Q: A phenylalanine sits in a loop of bacterial 6-carboxy-5,6,7,8-tetrahydropterin synthase, with an arginine and a proline close by. That is our target site, and the binder is a 67-residue miniprotein.

The target sequence is: MVYVTRREIFSASHRLFNPNLSEEENNSLFGKCNNPNGHGHNYTLEVTICGEVNPKTGYLIDLKLLKQIIIDNVINKVDHKNLNLDVDFLAGKIPTAENIAIAVWDELENKIPNGKLYSIRLLETENNYIEYKGKNV

The starting binder is: HHYRYRDSRGYRRLSREEQEAVDYLYEKYYRRLKEYGFPNASDIQIFIYVKGKLRNNPEKFYKELLQ

The two are predicted to dock like this:
């Protein structure tokens, strides 16, 4: 079993806001993250694939192909966007790091041509990450 | 109300049942999103948002529509 990780970076803005709650409740729950003008992060996305080495090629997955899959299905849709309003696969969700990681998993899971999706890590800062390994972990 | 989203390709591709649910959700969430959420959101952005809500939890909102 081999694990291959590809890292990509994107910049996006978001607001943590639940439309089912009052303004007062949103301020209490989300504090500064509820700023009505939003705020931004430079996100780091790590996509990990697992599987076996193909003896004909000597690799699990072509890293250029993996890069292109991540760019086309995720990065081009989120980079320089408002995550609340401009990203279809996040529409209707509160764009927390947790919900973004889960949604990215759902976008990529069935697009991996060799091996399988093992984990999504998402960093909003250098100090913290959210890791999602799918529903059955 | 602002109904320009109904002219969009995204709306016209929906089934009649889905259109009714989206129209219900658009009315329900319009003020919440415009007044307290995103005052500069377009009608299309609000439509996309509520279509996402329906996609994320369809059983909940179809039950609400029948009430």
């Amino acid at each position: 079993m081999v694990y291959v990780t590809r890292r990509e970076i994107f910049s996006a803005s978001h607001r943590l806001f639940n439309p089912n709650l009052s303004e007062e409740e949103n301020n209490s729950l989300f504090g500064k993250c509820n700023n009505p003008n939003g705020h931004g992060h430079n996100y780091t996305l790590e996509v990990t694939i697992c599987g076996e080495v193909n003896p004909k090629t000597g690799y699990l997955i072509d890293l250029k192909l993996l890069k292109q899959i991540i760019i086309d299905n995720v990065i081009n849709k989120v980079d320089h966007k408002n995550l609340n309003l401009d990203v279809d696969f996040l529409a209707g969700k509160i764009p927390t790091a947790e919900n973004i990681a889960i949604a990215v998993w759902d976008e990529l899971e069935n697009k991996i041509p060799n091996g399988k999706l093992y984990s999504i890590r998402l960093l909003e800062t250098e100090n913290n990450y959210i890791e999602y390994k799918g529903k059955n972990v | 109300h602002h109904y320009r989203y109904r002219d969009s390709r995204g709306y016209r591709r929906l089934s009649r049942e889905e259109q009714e649910a989206v129209d219900y959700l658009y009315e329900k969430y319009y003020r919440r999103l415009k007044e307290y959420g995103f005052p500069n959101a377009s009608d299309i952005q609000i439509f996309i948002y509520v279509k996402g809500k329906l996609r994320n939890n369809p059983e909940k909102f179809y039950k609400e529509l029948l009430q």

How do they meet?

A: All structures and binding outcomes here are computed predictions, not measurements. That phenylalanine is target Phe17, and binder Phe38 nestles against it and target Arg15, Asn84 and Leu85. In the binder's second helix, Tyr29 and Arg32 meet target Pro19 and Asn20, while the backbones of Tyr36 and Gly37 hydrogen-bond to target Arg15. The binder's third helix runs along the target from Leu85 to Lys93.

Q: Call the best design so far the template. What does p.Arg32Lys + p.Asn56Gln do to it?

A: Predicted binding is weaker, so neither edit is kept. Binder Lys32 still rests on target Pro19 but lacks arginine's hydrogen bond to Asn20. In the third helix, the longer Gln56 bonds to the target backbone at Gly92 as well as Ala91. The cost cannot be assigned to either edit alone.

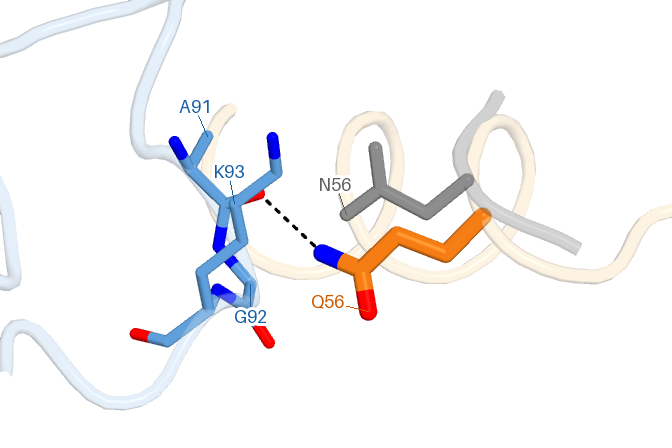
The p.Asn56Gln edit, with the old side chain gray, the new one orange, and target Ala91, Gly92 and Lys93 blue. The close-ups each come from a single predicted structure, whose polar contacts are dashed; a bond that most other predictions lack is treated as absent in the text.

Q: What about p.Gly37Ala + p.Lys51Arg?

A: This variant is predicted to bind far worse, with no reliable placement on the target. Binder Gly37 bonds to target Arg15 at the end of the second helix, while Lys51, in the third, has no steady partner. Alanine may suit that turn less well than flexible glycine, though it isn't tested alone.

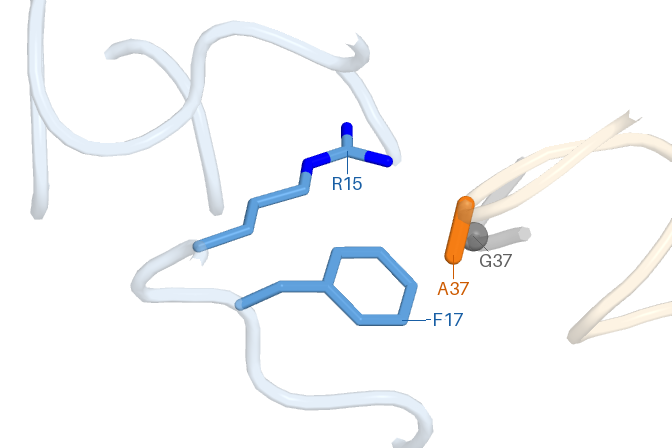
The p.Gly37Ala edit beside target Arg15 and Phe17.

Q: And p.Tyr3Arg + p.Ile44Glu?

A: Predicted affinity increases, and this becomes the template. Binder positions 3, in a loop, and 44, in the third helix, both acquire a charge, but neither steadily touches the target before or after. Binder Arg32 even loses its hydrogen bond to target Asn20. The contacts don't explain the gain.

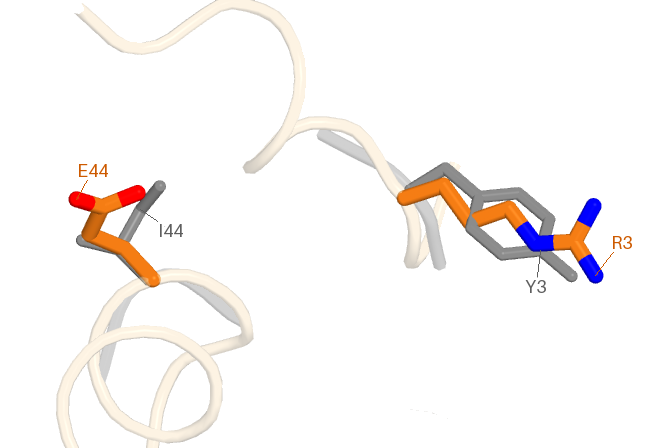
The p.Tyr3Arg and p.Ile44Glu edits, with no target residue near enough to draw.

Q: How does p.Tyr36Leu + p.Gly52Arg fare?

A: It is expected to reduce affinity sharply, and no dependable complex emerges. In the template, Tyr36 leans on target Glu23 and bonds through its backbone to Arg15, while binder Gly52 grazes target Ala91 and Gly92. A bulky arginine might crowd that close approach, although leucine could contribute too.

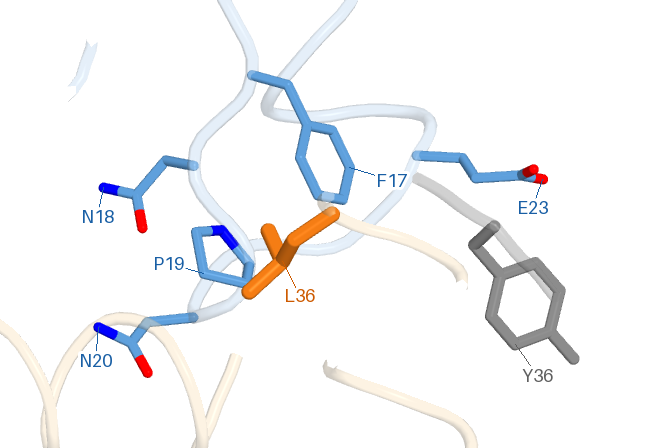
The p.Tyr36Leu edit, overlaid on the template's pose, near target Phe17, Pro19 and Glu23.

Q: What happens with p.Arg32Lys + p.Phe38Ile + p.Arg55Met?

A: Predicted binding is much weaker, and the binder's position becomes uncertain. Branched isoleucine probably cannot copy the fit of the flat Phe38 ring among target Arg15, Phe17, Asn84 and Leu85. Neutral methionine also cannot form the salt bridge from binder Arg55 to target Asp88. Either loss could matter.

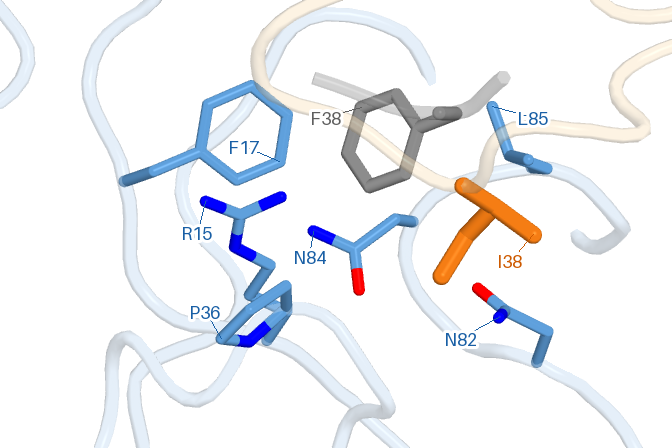
The p.Phe38Ile edit among target Arg15, Phe17, Asn84 and Leu85.

Q: And p.Arg32Lys + p.Lys51Arg?

A: The pair is predicted to improve binding, and both edits join the template. Binder Lys32 keeps the hydrogen bond that arginine makes to the backbone of target Pro19. Binder Arg51 gains a salt bridge to target Asp88, plausibly through its longer reach and broad charged tip. Both edits appear in earlier losing variants, so context matters.

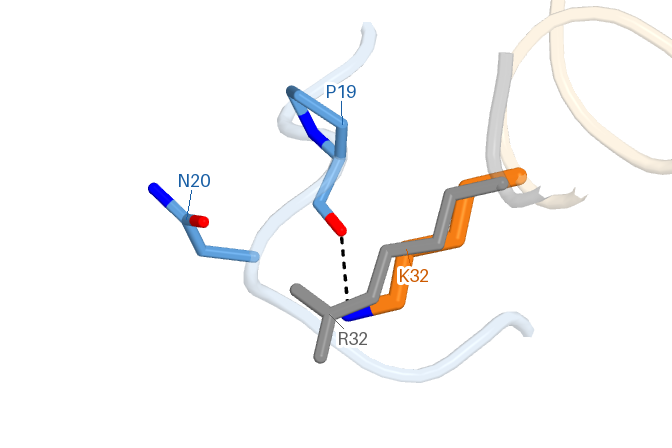
The p.Arg32Lys edit beside target Pro19 and Asn20.

Q: What of p.Phe38Tyr + p.Gln45Glu + p.Arg51Lys?

A: Predicted affinity decreases greatly, leaving no trustworthy arrangement to inspect. Tyrosine adds a hydroxyl to the closely surrounded ring at binder position 38. Binder Gln45, in the third helix, touches target Leu85 and hydrogen-bonds to Asp86, which glutamate would probably repel. Lys51 gives up the arginine that bridges to target Asp88.

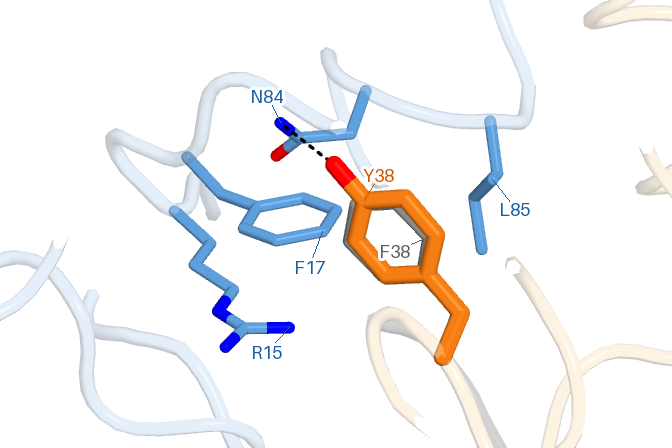
The p.Phe38Tyr edit with target Arg15, Phe17, Asn84 and Leu85.

Q: How about p.Gly37Ala + p.Asn56Gln?

A: It is predicted to bind worse. Binder Ala37 keeps the backbone bond to target Arg15 and adds contact with Phe17, while Gln56 has the same partners as asparagine. However, binder Tyr36 loses its bond to target Arg15, and Arg55 its bond to the backbone of target Asp88, suggesting a shifted fit.

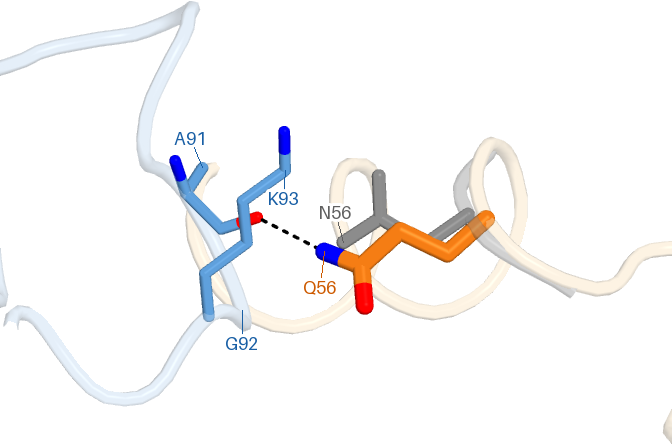
The p.Asn56Gln edit alongside target Ala91, Gly92 and Lys93.

Q: What does p.Tyr36Lys + p.Gln45Lys + p.Arg51Gly do?

A: It is predicted to impair binding severely, and the binder finds no clear seat. Lys36 brings positive charge near target Arg15, and Lys45 replaces the amide that bonds to target Asp86. Gly51 removes a bridge to target Asp88 and may loosen the binder's helix. These effects can't be separated.

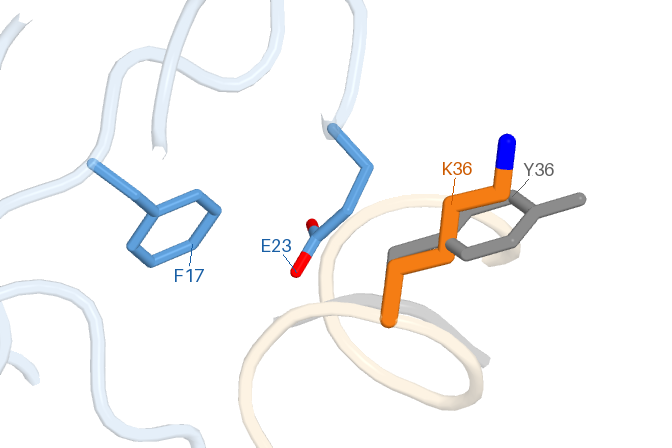
The p.Tyr36Lys edit near target Phe17 and Glu23.

Q: And p.Lys32Arg + p.Lys53Tyr?

A: Predicted binding is far weaker. Binder Arg32 keeps the bond to the backbone of target Pro19. Tyr53, in the third helix, lies against target Gly92 as lysine does and adds a hydrogen bond to Asn20. Binder Leu33 gains contact with target Pro19, while Arg55 loses its bond to the backbone of target Asp88. That hardly explains so large a drop.

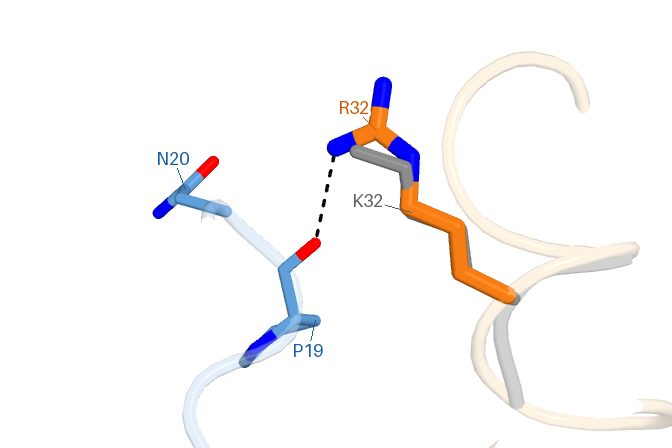
The p.Lys32Arg edit next to target Pro19 and Asn20.

Q: What comes of p.Leu33Val + p.Gly37Glu + p.Ile48Val?

A: The edits are expected to reduce affinity greatly, and no convincing complex forms. Binder Leu33 only brushes target Phe17 and Pro19, as Ile48 does target Asp88 and Ala91. Glutamate at binder position 37 may disturb the turn that meets target Arg15, though the valines could also weaken the helices.

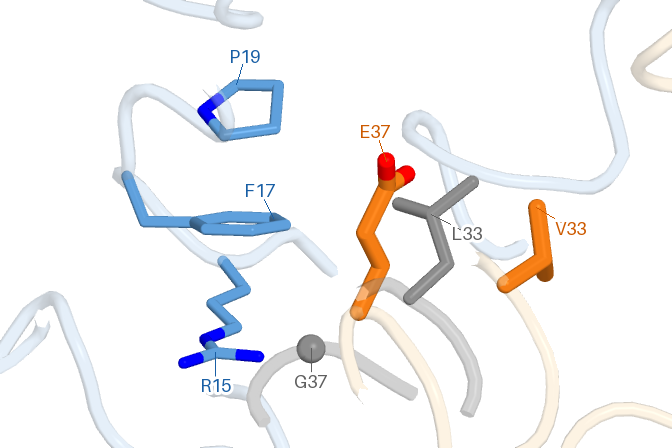
The p.Gly37Glu and p.Leu33Val edits with target Arg15, Phe17 and Pro19.

Q: And p.Lys32Met + p.Ala41Trp?

A: This variant is predicted to bind much worse, with its placement unresolved. Binder Ala41 is a small loop residue against target Leu85, where tryptophan may not fit. Met32 also lacks the amine with which lysine can bond to the backbone of target Pro19.

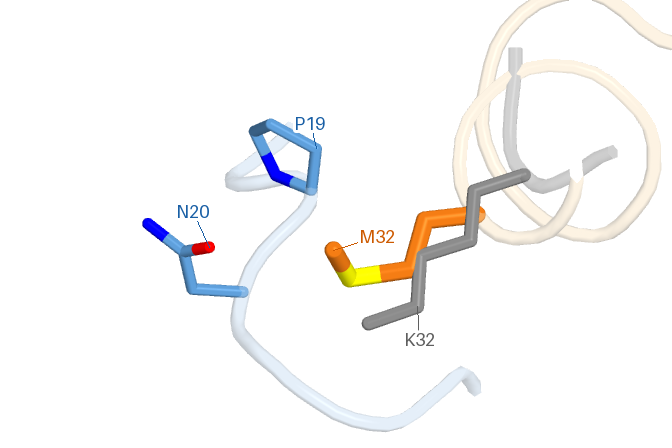
The p.Lys32Met edit near target Pro19 and Asn20.

Q: How does p.Gln45Glu + p.Arg55Leu compare?

A: Predicted affinity decreases steeply, and the new contacts can't be read reliably. Binder Glu45 puts an acid where glutamine bonds to target Asp86, and Leu55 removes a positive partner of target Asp88. Both plausibly make the third helix a poorer match for this acidic stretch.

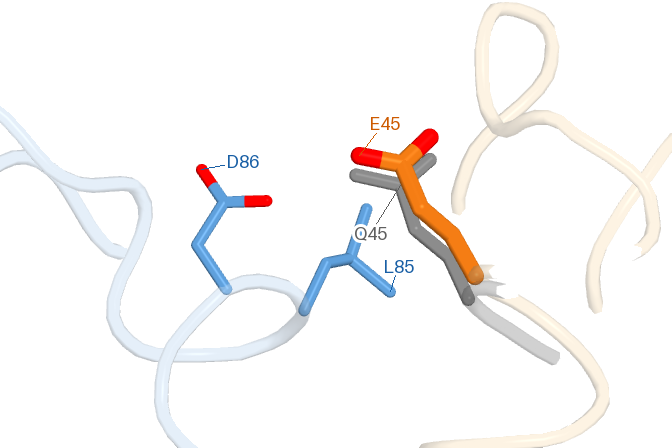
The p.Gln45Glu edit beside target Leu85 and Asp86.

Q: What about p.Lys32Glu + p.Gln45Phe + p.Arg51Val?

A: Predicted binding is far weaker, without a settled pose. In the template, these positions make polar contacts with the target's Pro19 backbone, Asp86 and Asp88, respectively. None of the new side chains can ordinarily donate a hydrogen bond, which may account for the combined loss.

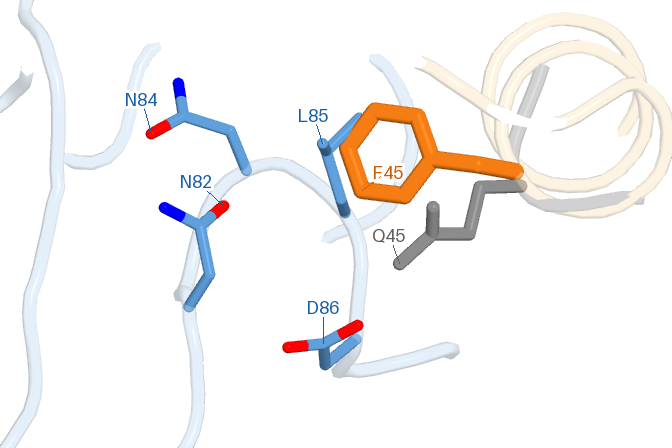
The p.Gln45Phe edit, overlaid on the template's pose, near target Asn84, Leu85 and Asp86.

Q: And p.Tyr36Glu + p.Lys53Met + p.Asn56Gln?

A: Together they are expected to enhance affinity, making this the template. Binder Glu36 keeps the backbone bond to target Arg15, whose charge it may complement, and rests on Phe17 instead of Glu23. Binder Met53 only skims target Pro19, Ala91 and Gly92, whereas lysine lies against Gly92. Binder Gln56 adds a bond to that glycine's backbone. Elsewhere, binder Lys32 gains contact with target Phe17 and a bond to the Leu21 backbone, while Arg55 loses its bond to the backbone of target Asp88. No single edit can take the credit.

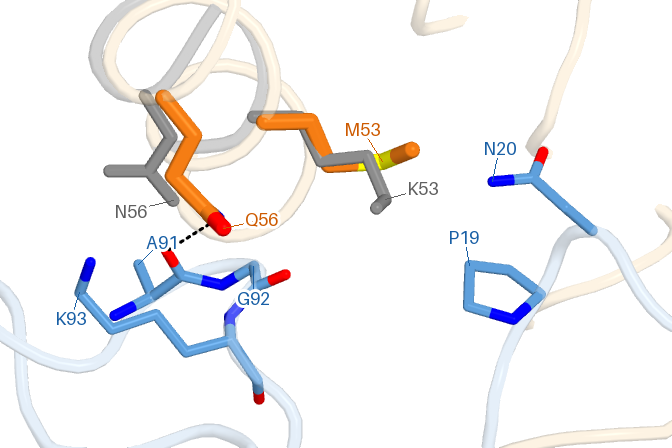
The p.Asn56Gln and p.Lys53Met edits with target Pro19, Asn20, Ala91, Gly92 and Lys93.

Q: What does p.Glu36Met + p.Arg51Pro give?

A: It is predicted to impair binding badly, and no credible docking results. Proline removes the bridge from binder Arg51 to target Asp88 and probably distorts the third helix. Met36 meanwhile removes the negative charge near target Arg15.

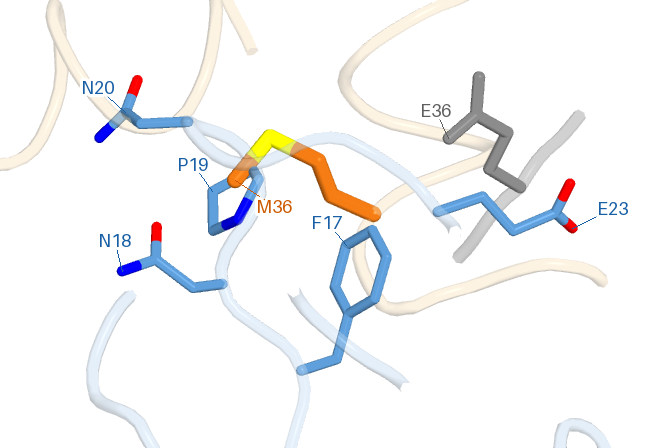
The p.Glu36Met edit, overlaid on the template's pose, near target Phe17, Pro19 and Glu23.

Q: How about p.Glu36Ala + p.Phe38Ile?

A: Predicted affinity decreases markedly. Binder Ala36 still touches target Phe17 but loses the bond to Arg15. Binder Ile38 abandons all the ring's partners for target Asn37. Binder Gly37 and Ala41 let go of target Arg15 and Leu85, and Lys32 leaves target Phe17 and bonds to the Pro19 backbone. The whole turn seems to slip, perhaps for want of the ring.

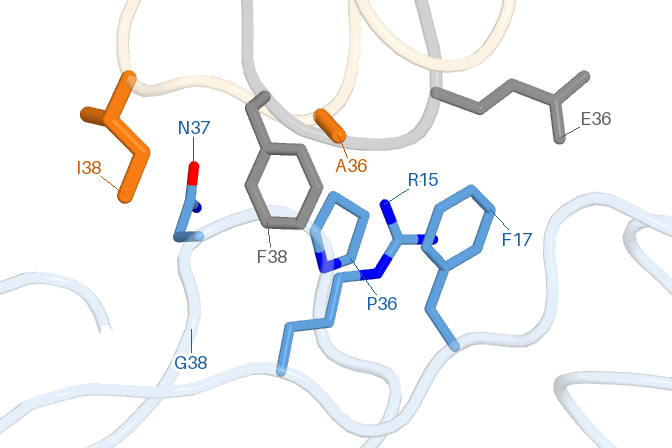
The p.Phe38Ile and p.Glu36Ala edits, with the template overlaid on the new pose, near target Arg15, Phe17 and Asn37.

Q: And p.Phe38Glu + p.Arg51His?

A: The variant is predicted to bind far worse, with no well-defined position. Glutamate puts charge where binder Phe38 meets the greasy side chains of target Phe17 and Leu85, probably a costly exchange. Histidine, shorter and mostly neutral, is unlikely to preserve arginine's bridge to target Asp88.

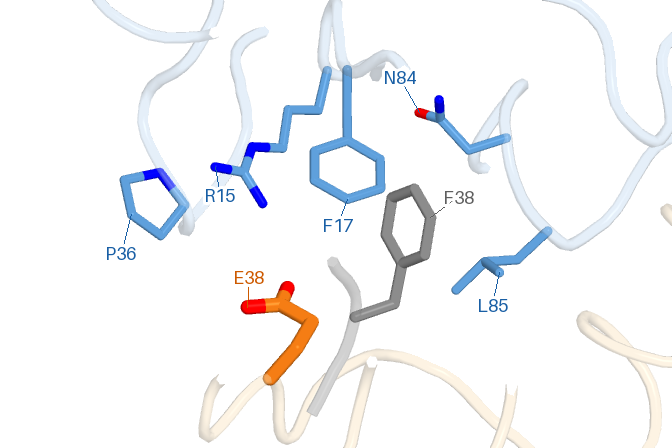
The p.Phe38Glu edit, overlaid on the template's pose, among target Arg15, Phe17, Asn84 and Leu85.

Q: What happens with p.Tyr49His + p.Arg55His?

A: Predicted binding is weaker, so the template stands. In the third helix, His49 touches target Gly92 as tyrosine does, but His55 has no lasting contact in place of the salt bridge to target Asp88. That loss is a plausible cause, even though binder Leu33 and Met53 settle against target Pro19.

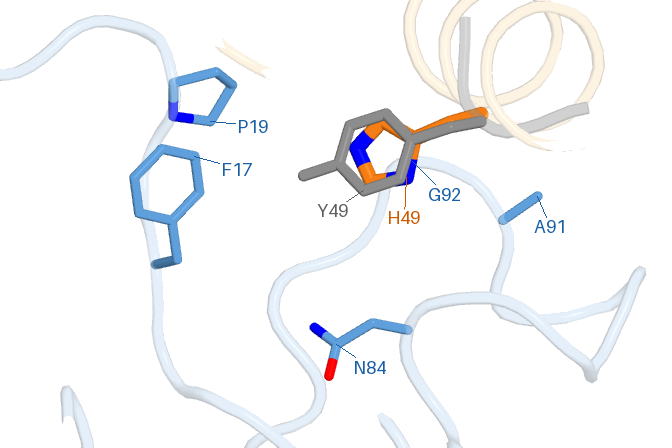
The p.Tyr49His edit near target Phe17, Pro19, Ala91 and Gly92.

Q: Which design is best overall?

A: It carries p.Tyr3Arg + p.Arg32Lys + p.Tyr36Glu + p.Ile44Glu + p.Lys51Arg + p.Lys53Met + p.Asn56Gln. Its predicted binding is far stronger than the starting design's, and its interface is modelled with confidence.

Its sequence is: HHRRYRDSRGYRRLSREEQEAVDYLYEKYYRKLKEEGFPNASDEQIFIYVRGMLRQNPEKFYKELLQ

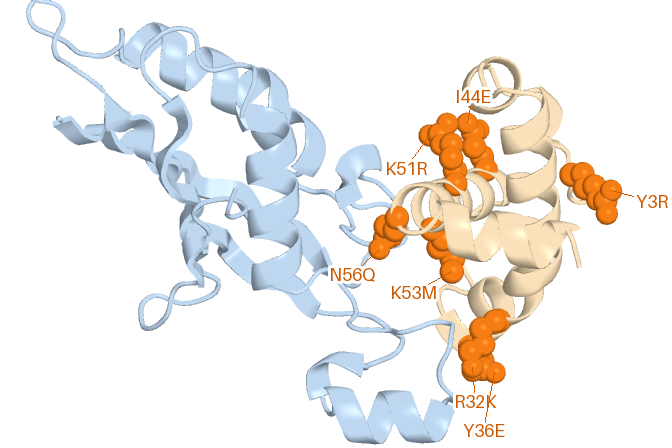
The final complex, with the target pale blue, the binder pale orange, and side chains that differ from the start as orange spheres.

Q: So what does this target want from a binder?

A: The predictions favor phenylalanine at binder position 38, set among target Arg15, Phe17, Asn84 and Leu85. Beside it they favor small residues, Gly37 and Ala41, in a turn whose backbone bonds to target Arg15. Glutamate is accepted at binder position 36.

Along the third helix, they favor a neutral amide, Gln45, for target Asp86, and arginines at 51 and 55 for target Asp88. At the edges, binder Tyr29 and Lys32 combine packing with hydrogen bonds around target Pro19, while binder Tyr49 and Gln56 meet the target around Gly92. The value of Lys32 and Gln56 appears to depend on accompanying edits.

Because the edits all come in groups, these preferences are inferences, and added contacts alone don't ensure stronger predicted binding. The predictions argue against replacing binder Phe38, enlarging positions 37, 41 or 52, putting proline or glycine at 51, and facing the target's aspartates with acidic or greasy side chains.